Student: Which surface of the target does this minibinder cover?

Tutor: A patch of helix, loops and exposed strand on a DUF2272 domain-containing protein from Pseudomonadota. Every structure and outcome here reflects a computed view of the interface rather than a laboratory measurement.

Student: The target sequence is: MATAFATKLASLAEAEYDNYGGHHETTSRMATRIRKYWGDLGLGFPGVSTPWSAVFVSFFVKSAGATSSEFRFAPRHSEFVFQAIKNGKAETGVFRGRPIVSYAPKIGDIIQNNRNGNHFDFAHAAANHAYESHSAVVVEEGSDGSGRYVRTVGGNEADTVGDRVVRLKSNGLIKQPLADPTRFICVIETLK

The 63-residue starting binder is: LELRLLSVREVNFGDMPPSYAFRFRYRDSEGDIRTIQQWIPITGESIADAQRDAERAALERLR

Here is the predicted structure of the unmutated complex.
């Protein structure tokens, strides 16, 4: 059963998709909203053309009630993943980075993936806090004719708020694509 | 590229004209299943006509 925090985080992200998904980042409505993601984190707004997917994730984690002592709010995914992995290894804190191969994602978790043909793995994420990647919030668990999945909502997906189906094995672990076995890097387990 | 309709909602926010929000499913170039949401202002056309407009606009965004 999802915690109250995890349920709230997922609900806020889902509502953002419902309300803003499909508005291109250059439209007035979406640009105003992107400015808020940066501003509510106390960051200067660099314009919509600067990647905003990490501030999207940070904004929603903060909006759901997490504090800066609990989560590394950052404009780069690798920063908060790096801290979460340190927490996971130490079994401390309420956001803990877990390997894809051993942890089944749940509502309110954050799934990190590679971009631009990169193949960074968990070991890389554990050792480096600055590199290009993406992450998104798990908002839904489900199954269809192709098996189990989770659905994520993320920012700056095709220049808007977007979603994605992430396929799971029958045991709930993320299924890496056969042609891309490092597509997914880490899951941040949300324990708050 | 083929879009499959998942849902349509009538939405009336204060900061935009009343609109349909069409939600479609598609398979992207990497084989992943994705969703695209397309907004169409309500202008008195049939919902079937609005859906065709939404499909055209969504396909253009994906090109």
């Amino acid at each position: 059963m999802a915690t109250a925090f995890a349920t709230k985080l997922a609900s806020l992200a889902e509502a953002e998709y419902d309300n803003y998904g499909g508005h291109h980042e250059t439209t007035s409505r979406m640009a105003t909203r992107i400015r808020k993601y940066w501003g509510d984190l106390g960051l200067g707004f660099p314009g919509v053309s600067t990647p905003w997917s990490a501030v999207f994730v940070s904004f929603f984690v903060k909006s759901a009630g997490a504090t800066s002592s609990e989560f590394r709010f950052a404009p780069r995914h690798s920063e908060f993943v790096f801290q979460a992995i340190k927490n996971g290894k130490a079994e401390t804190g309420v956001f803990r980075g877990r390997p894809i191969v051993s942890y089944a994602p749940k509502i309110g978790d954050i799934i990190q993936n590679n971009r631009n043909g990169n193949h960074f793995d968990f070991a890389h994420a554990a050792a480096n806090h600055a590199y290009e990647s993406h992450s998104a919030v798990v908002v839904e668990e489900g199954s269809d004719g192709s098996g189990r999945y989770v659905r994520t909502v993320g920012g700056n997906e095709a220049d808007t708020v977007g979603d994605r189906v992430v396929r799971l094995k029958s045991n709930g672990l993320i299924k890496q694509p056969l042609a891309d076995p490092t597509r997914f890097i880490c899951v941040i387990e949300t324990l708050k | 590229l083929e879009l499959r309709l998942l849902s349509v909602r009538e939405v009336n926010f204060g900061d935009m004209p009343p609109s349909y929000a069409f939600r479609f499913r598609y398979r992207d170039s990497e084989g992943d299943i994705r969703t695209i949401q397309q907004w169409i202002p309500i202008t008195g056309e049939s919902i079937a006509d609005a859906q065709r407009d939404a499909e055209r606009a969504a396909l253009e965004r994906l090109r």

Binder loop residue F13 rests on target N19 and R29, while Q37, in strand 3, hydrogen-bonds to the target backbone at Y17, D18 and G21. Is the binder improved by F13→G + Q37→M?

Tutor: It appears not; predicted binding worsens greatly, with no reliable bound structure. Glycine removes the ring and methionine the amide, so either could be responsible.

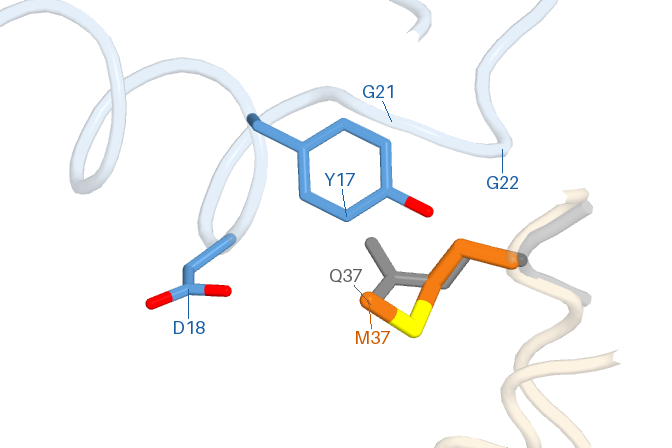
Q37→M near target Y17, D18, G21 and G22, with the old side chain gray, the new one orange and target residues blue. The close-ups each come from a single predicted structure, whose polar contacts are dashed; only those that persist from model to model count as bonds in the text.

Student: Binder loop residue D15 forms a salt bridge with target R29, and the binder's helical R61 grazes target G22 and T160. Does D15→N + R61→E do anything to binding?

Tutor: Yes, it sharply weakens predicted binding, leaving the binder's placement uncertain. Neutralizing D15 may matter, but so may the accompanying charge reversal.

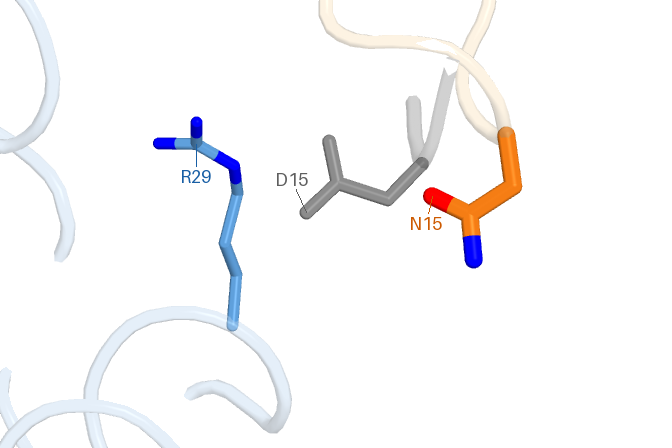
D15→N, overlaid on the earlier design's pose, near target R29.

Student: Binder W39, in strand 3, lies against target N19, G22 and H23, hydrogen-bonding to G21 and H23. True or false: W39→L would favor binding.

Tutor: False; the prediction strongly disfavors it and gives no convincing complex. Leucine probably cannot replace the broad ring and its hydrogen-bond donor.

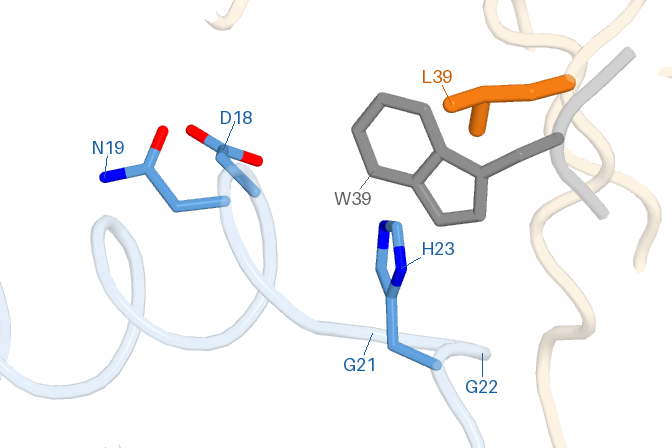
W39→L near target N19, G21, G22 and H23.

Student: In binder strand 3, I33 touches target V165, while R34 pairs with target E157 and bonds to D163's backbone. What's the likely effect of I33→F + R34→K?

Tutor: A large predicted loss, without a dependable bound arrangement. Phenylalanine may be too bulky, or lysine too short to copy arginine's contacts.

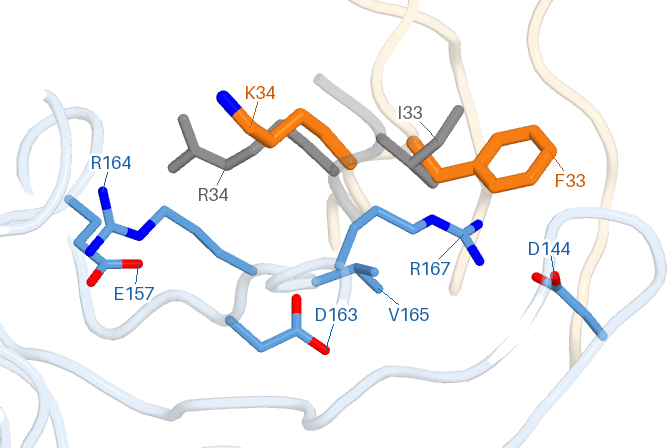
I33→F + R34→K near target E157, D163 and V165.

Student: Binder R25, in strand 2, has no lasting target contact. Compared with the running best, does the R25→H version bind better?

Tutor: No, predicted binding declines. Histidine makes no consistent contact either, so the contacts don't explain this.

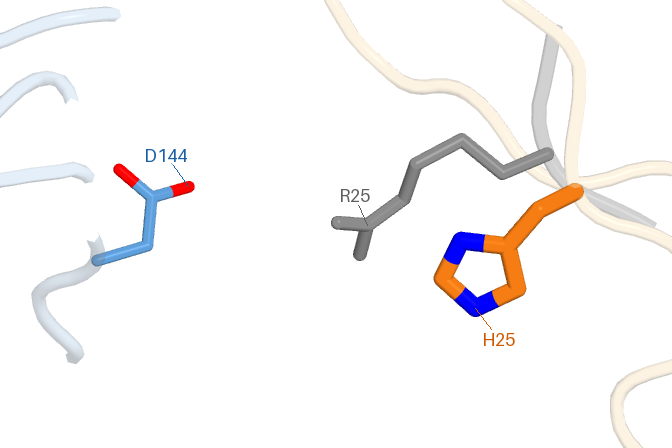
R25→H with target D144.

Student: Binder D32, in strand 3, pairs with target R183, as binder R34 does with target E157. Is the binder improved by D32→R + R34→V?

Tutor: It appears not; modelled binding is far worse, with no clear docking position. Both salt bridges are presumably lost, though their costs can't be separated.

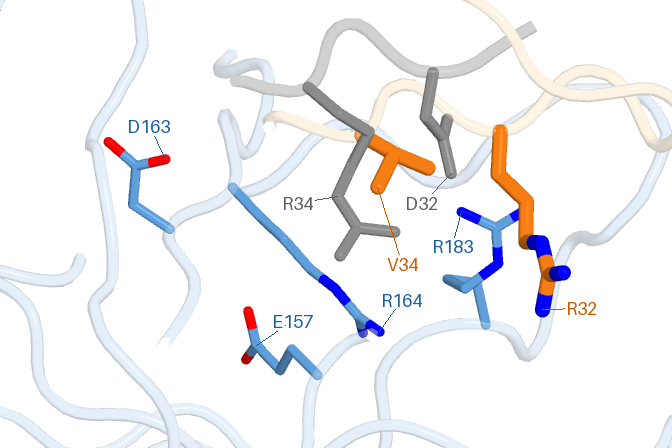
D32→R + R34→V near target E157, R164 and R183.

Student: Binder T35, in strand 3, hydrogen-bonds to target D163 through both backbone and side chain. Does T35→G do anything?

Tutor: Yes, it strengthens predicted binding and becomes the running best. Glycine pairs backbone to backbone with target D163. Binder D32 gains target R164 and binder R61 bonds to target G22, while binder E30 loses target R183. Removing the branched side chain may let the strands settle together.

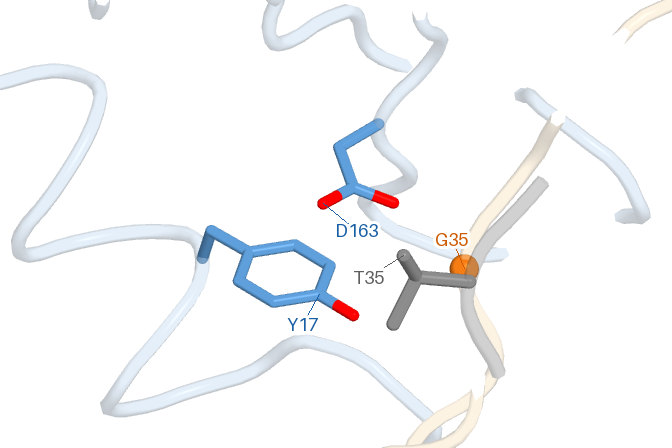
T35→G near target Y17 and D163.

Student: Binder D32 now bridges target R164 and R183; I36, on the same binder strand, brushes target Y17. True or false: D32→R + I36→V would favor binding.

Tutor: False; predicted binding falls steeply, and no trustworthy complex emerges. Repulsion between arginines is plausible, although D32→R never appears alone.

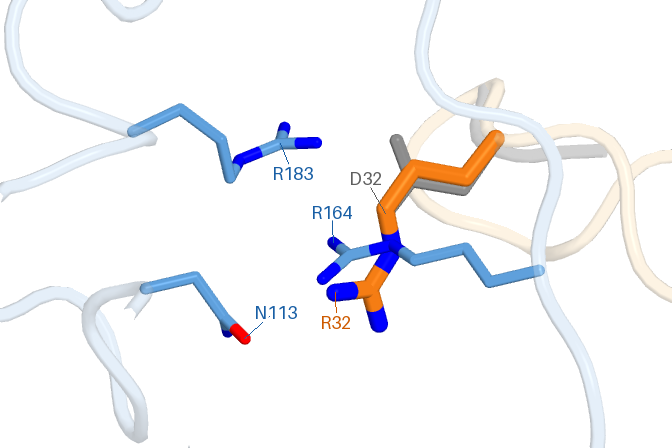
D32→R, overlaid on the earlier design's pose, near target R164 and R183.

Student: What's the likely effect of F13→R, replacing the binder ring that covers target N19 and R29?

Tutor: A large computed loss, with the placement unresolved. Arginine probably sacrifices aromatic packing while bringing positive charge near target R29.

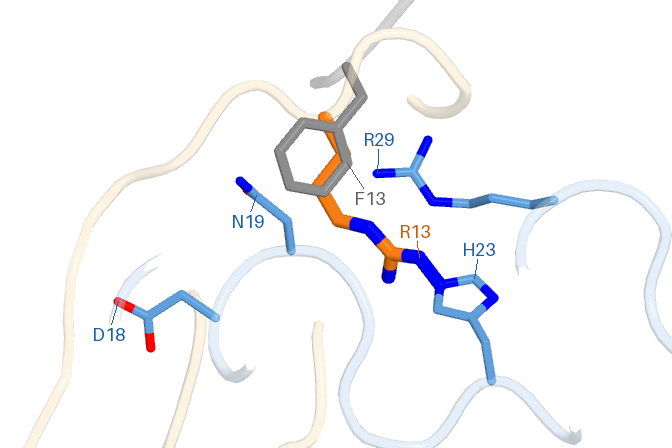
F13→R near target N19 and R29.

Student: Binder I33 pairs its backbone with target V165, and binder R34 bridges to target E157. Does the I33→L + R34→K variant improve on the running best?

Tutor: No, predicted binding declines. Leucine keeps the target V165 contacts, but lysine loses the salt bridge, a plausible cause. Binder D32 and R61 also lose bonds, and new bridges from binder R23 and R25 apparently don't compensate.

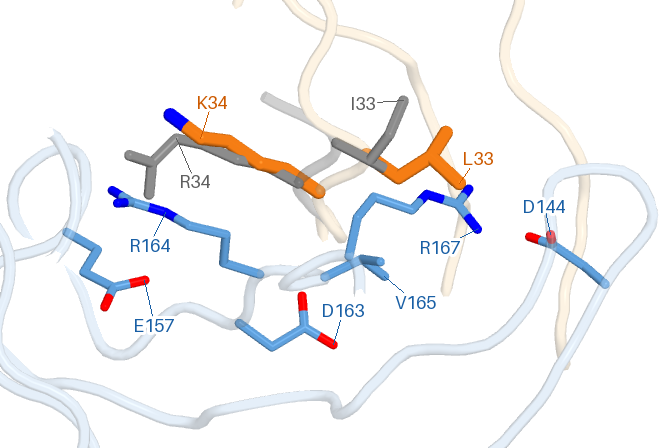
I33→L + R34→K near target E157, R164 and V165.

Student: Binder D15 and R34 pair with target R29 and E157, respectively. Is the binder improved by D15→E + R34→E?

Tutor: It appears not; predicted binding worsens drastically, without a credible bound structure. Binder E34 may repel target E157, and the longer loop side chain may also fit poorly.

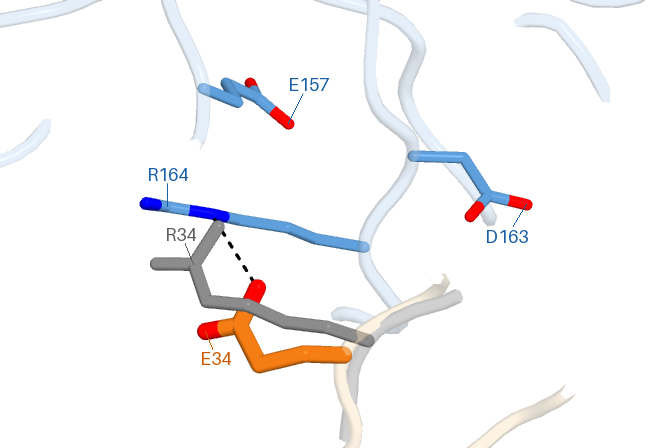
R34→E near target E157, D163 and R164.

Student: Binder R23, in strand 2, leans on target Y17 and pairs with target D163, close to the target's positive R151. Does R23→M change anything?

Tutor: Yes, it greatly weakens modelled binding, and the docking becomes uncertain. The salt bridge probably outweighs any repulsion that methionine relieves.

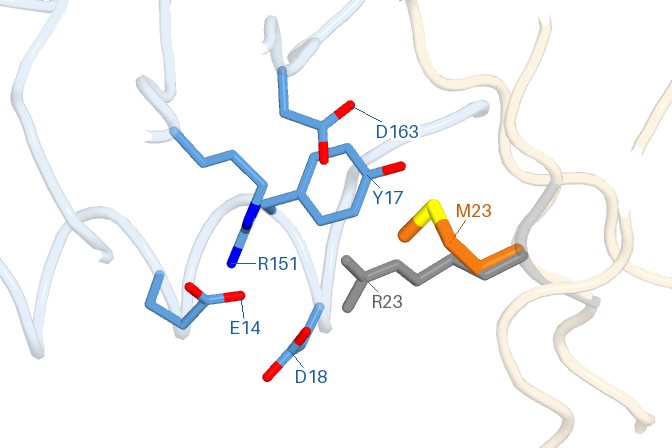
R23→M, overlaid on the earlier design's pose, near target Y17, D18, R151 and D163.

Student: Binder I33 sits against target V165, with their backbones bonded. True or false: I33→E would favor binding.

Tutor: True, as predicted, and this variant becomes the running best. Glutamate keeps both contacts and adds a salt bridge to target R167, the likely benefit. Binder R25 also gains one with target D163.

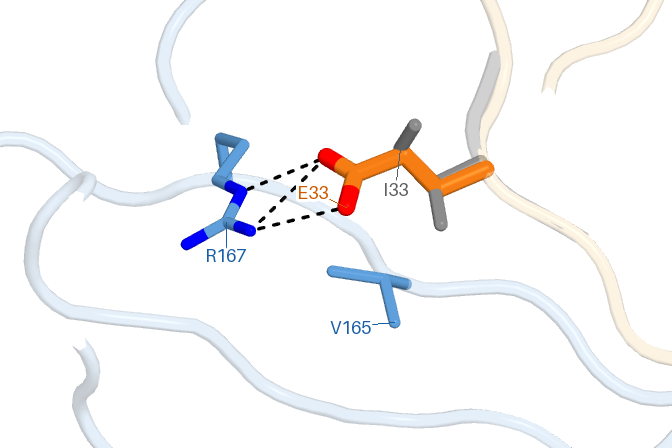
I33→E near target V165 and R167.

Student: With binder E33 holding target V165 and R167, what's the likely effect of E33→F?

Tutor: A large predicted loss. Phenylalanine still touches target V165, but the salt bridge goes, as does backbone pairing with target V165 and D163. The ring may pry the strands apart.

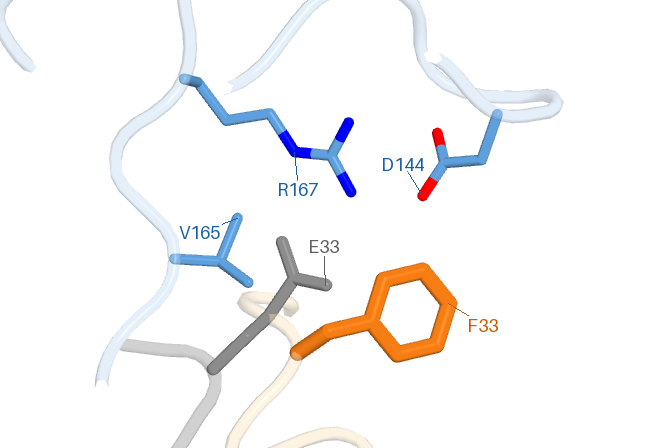
E33→F near target D144, V165 and R167.

Student: Binder D15 packs and pairs with target R29, and binder G35 bonds to target D163. Does D15→E + G35→A bind better than the running best?

Tutor: No, predicted binding declines sharply. Glutamate keeps the salt bridge, but neither it nor binder M16 now packs against target R29, and alanine loses the bond to target D163's backbone. Either disturbance could be responsible.

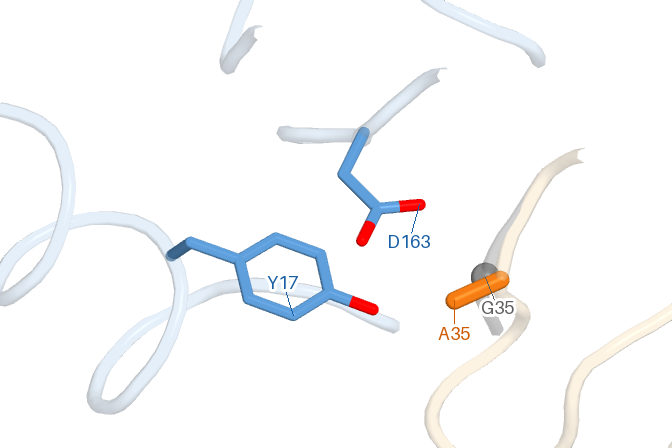
G35→A near target Y17 and D163.

Student: Binder W39 covers target N19 and H23, bonding to G21 and H23. Is the binder improved by W39→R?

Tutor: It appears not; computed binding is much worse. Arginine trades those contacts for a bond to target D18's backbone, and binder F13 slips off target R29. As with leucine, the missing ring seems decisive.

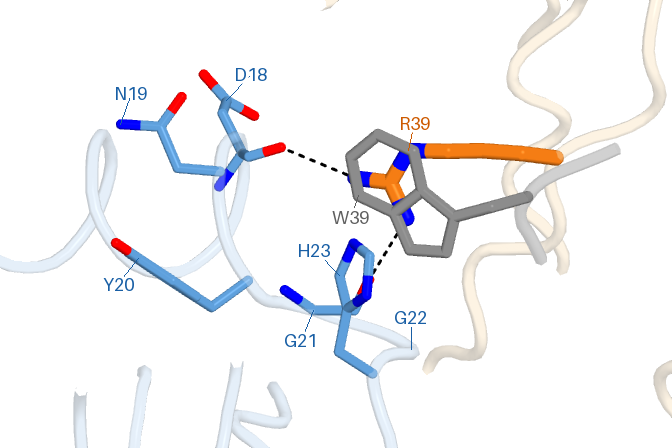
W39→R near target D18, N19, G21 and H23.

Student: Binder loop residue M16 touches target H23 and R29. Does M16→I do anything at all?

Tutor: Not really; it is predicted to be neutral and isn't carried forward. Isoleucine keeps target R29, while its contact with target H23 and binder W39's bond to that histidine disappear, suggesting both are dispensable.

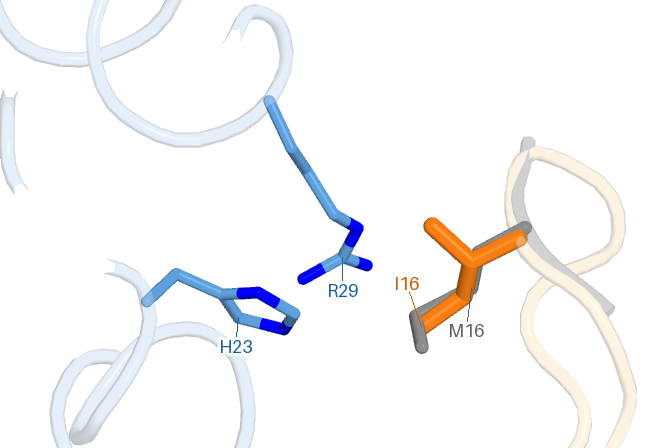
M16→I near target H23 and R29.

Student: Binder loop residue G14 has no stable target contact, while binder G35 pairs backbones with target D163. True or false: G14→P + G35→S would favor binding.

Tutor: True; predicted binding improves, making this the running best. Serine bonds to target Y17 and D163 through its backbone and to D163 through its hydroxyl, although binder R25 loses its salt bridge. Serine may offer threonine's hydroxyl without the bulk, and proline, making no steady contact, may stiffen the loop. Neither can be credited alone.

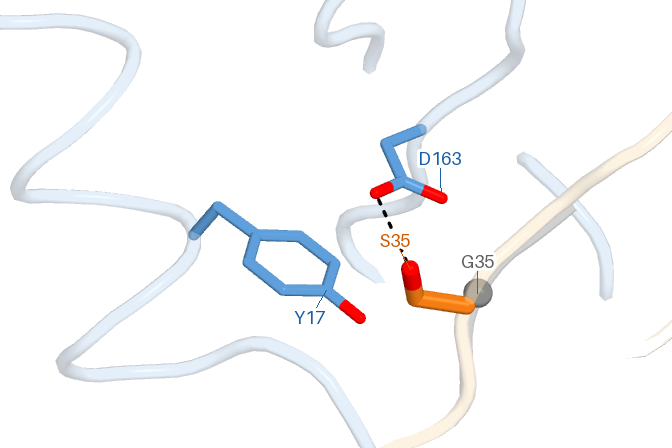
G35→S near target Y17 and D163.

Student: Which variant is best overall?

Tutor: That one, carrying G14→P + I33→E + T35→S relative to the start. It is predicted to bind far better, with a confidently modelled interface. Its sequence is: LELRLLSVREVNFPDMPPSYAFRFRYRDSEGDERSIQQWIPITGESIADAQRDAERAALERLR

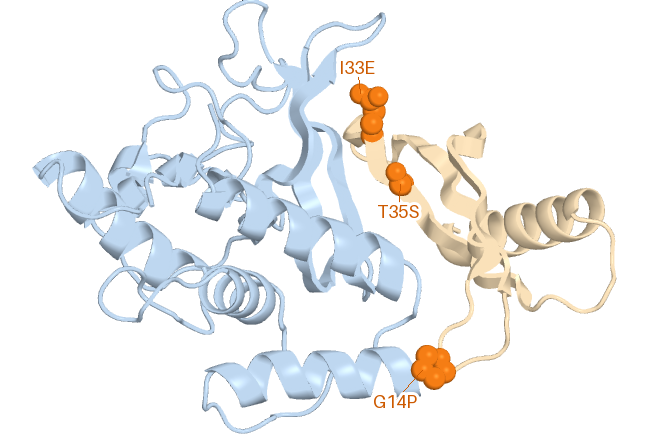
The final complex, with the target pale blue, the binder pale orange and side chains that differ from the start as orange spheres.

Student: So what does this target want from a binder?

Tutor: The predictions favor a binder strand running along target D163 to V165, with matching charges: D32 for target R183, E33 for target R167, and R34 for target E157. Binder position 35 does well with glycine, or serine alongside P14, but smallness is no guarantee, since the variant combining alanine with E15 fares badly.

They also favor keeping binder W39's ring over target N19 and H23, binder Q37's amide against the target backbone, and binder R23's positive charge beside target Y17 and nearby acids. In the binder loop, aromatic F13 and acidic D15 hold target R29, while position 16 tolerates isoleucine.

They argue against replacing binder F13, R23, R25 or W39, or placing phenylalanine at 33. Changes to binder D15, D32, R34 and Q37, even conservative ones, also look risky, though that evidence comes only from paired mutations.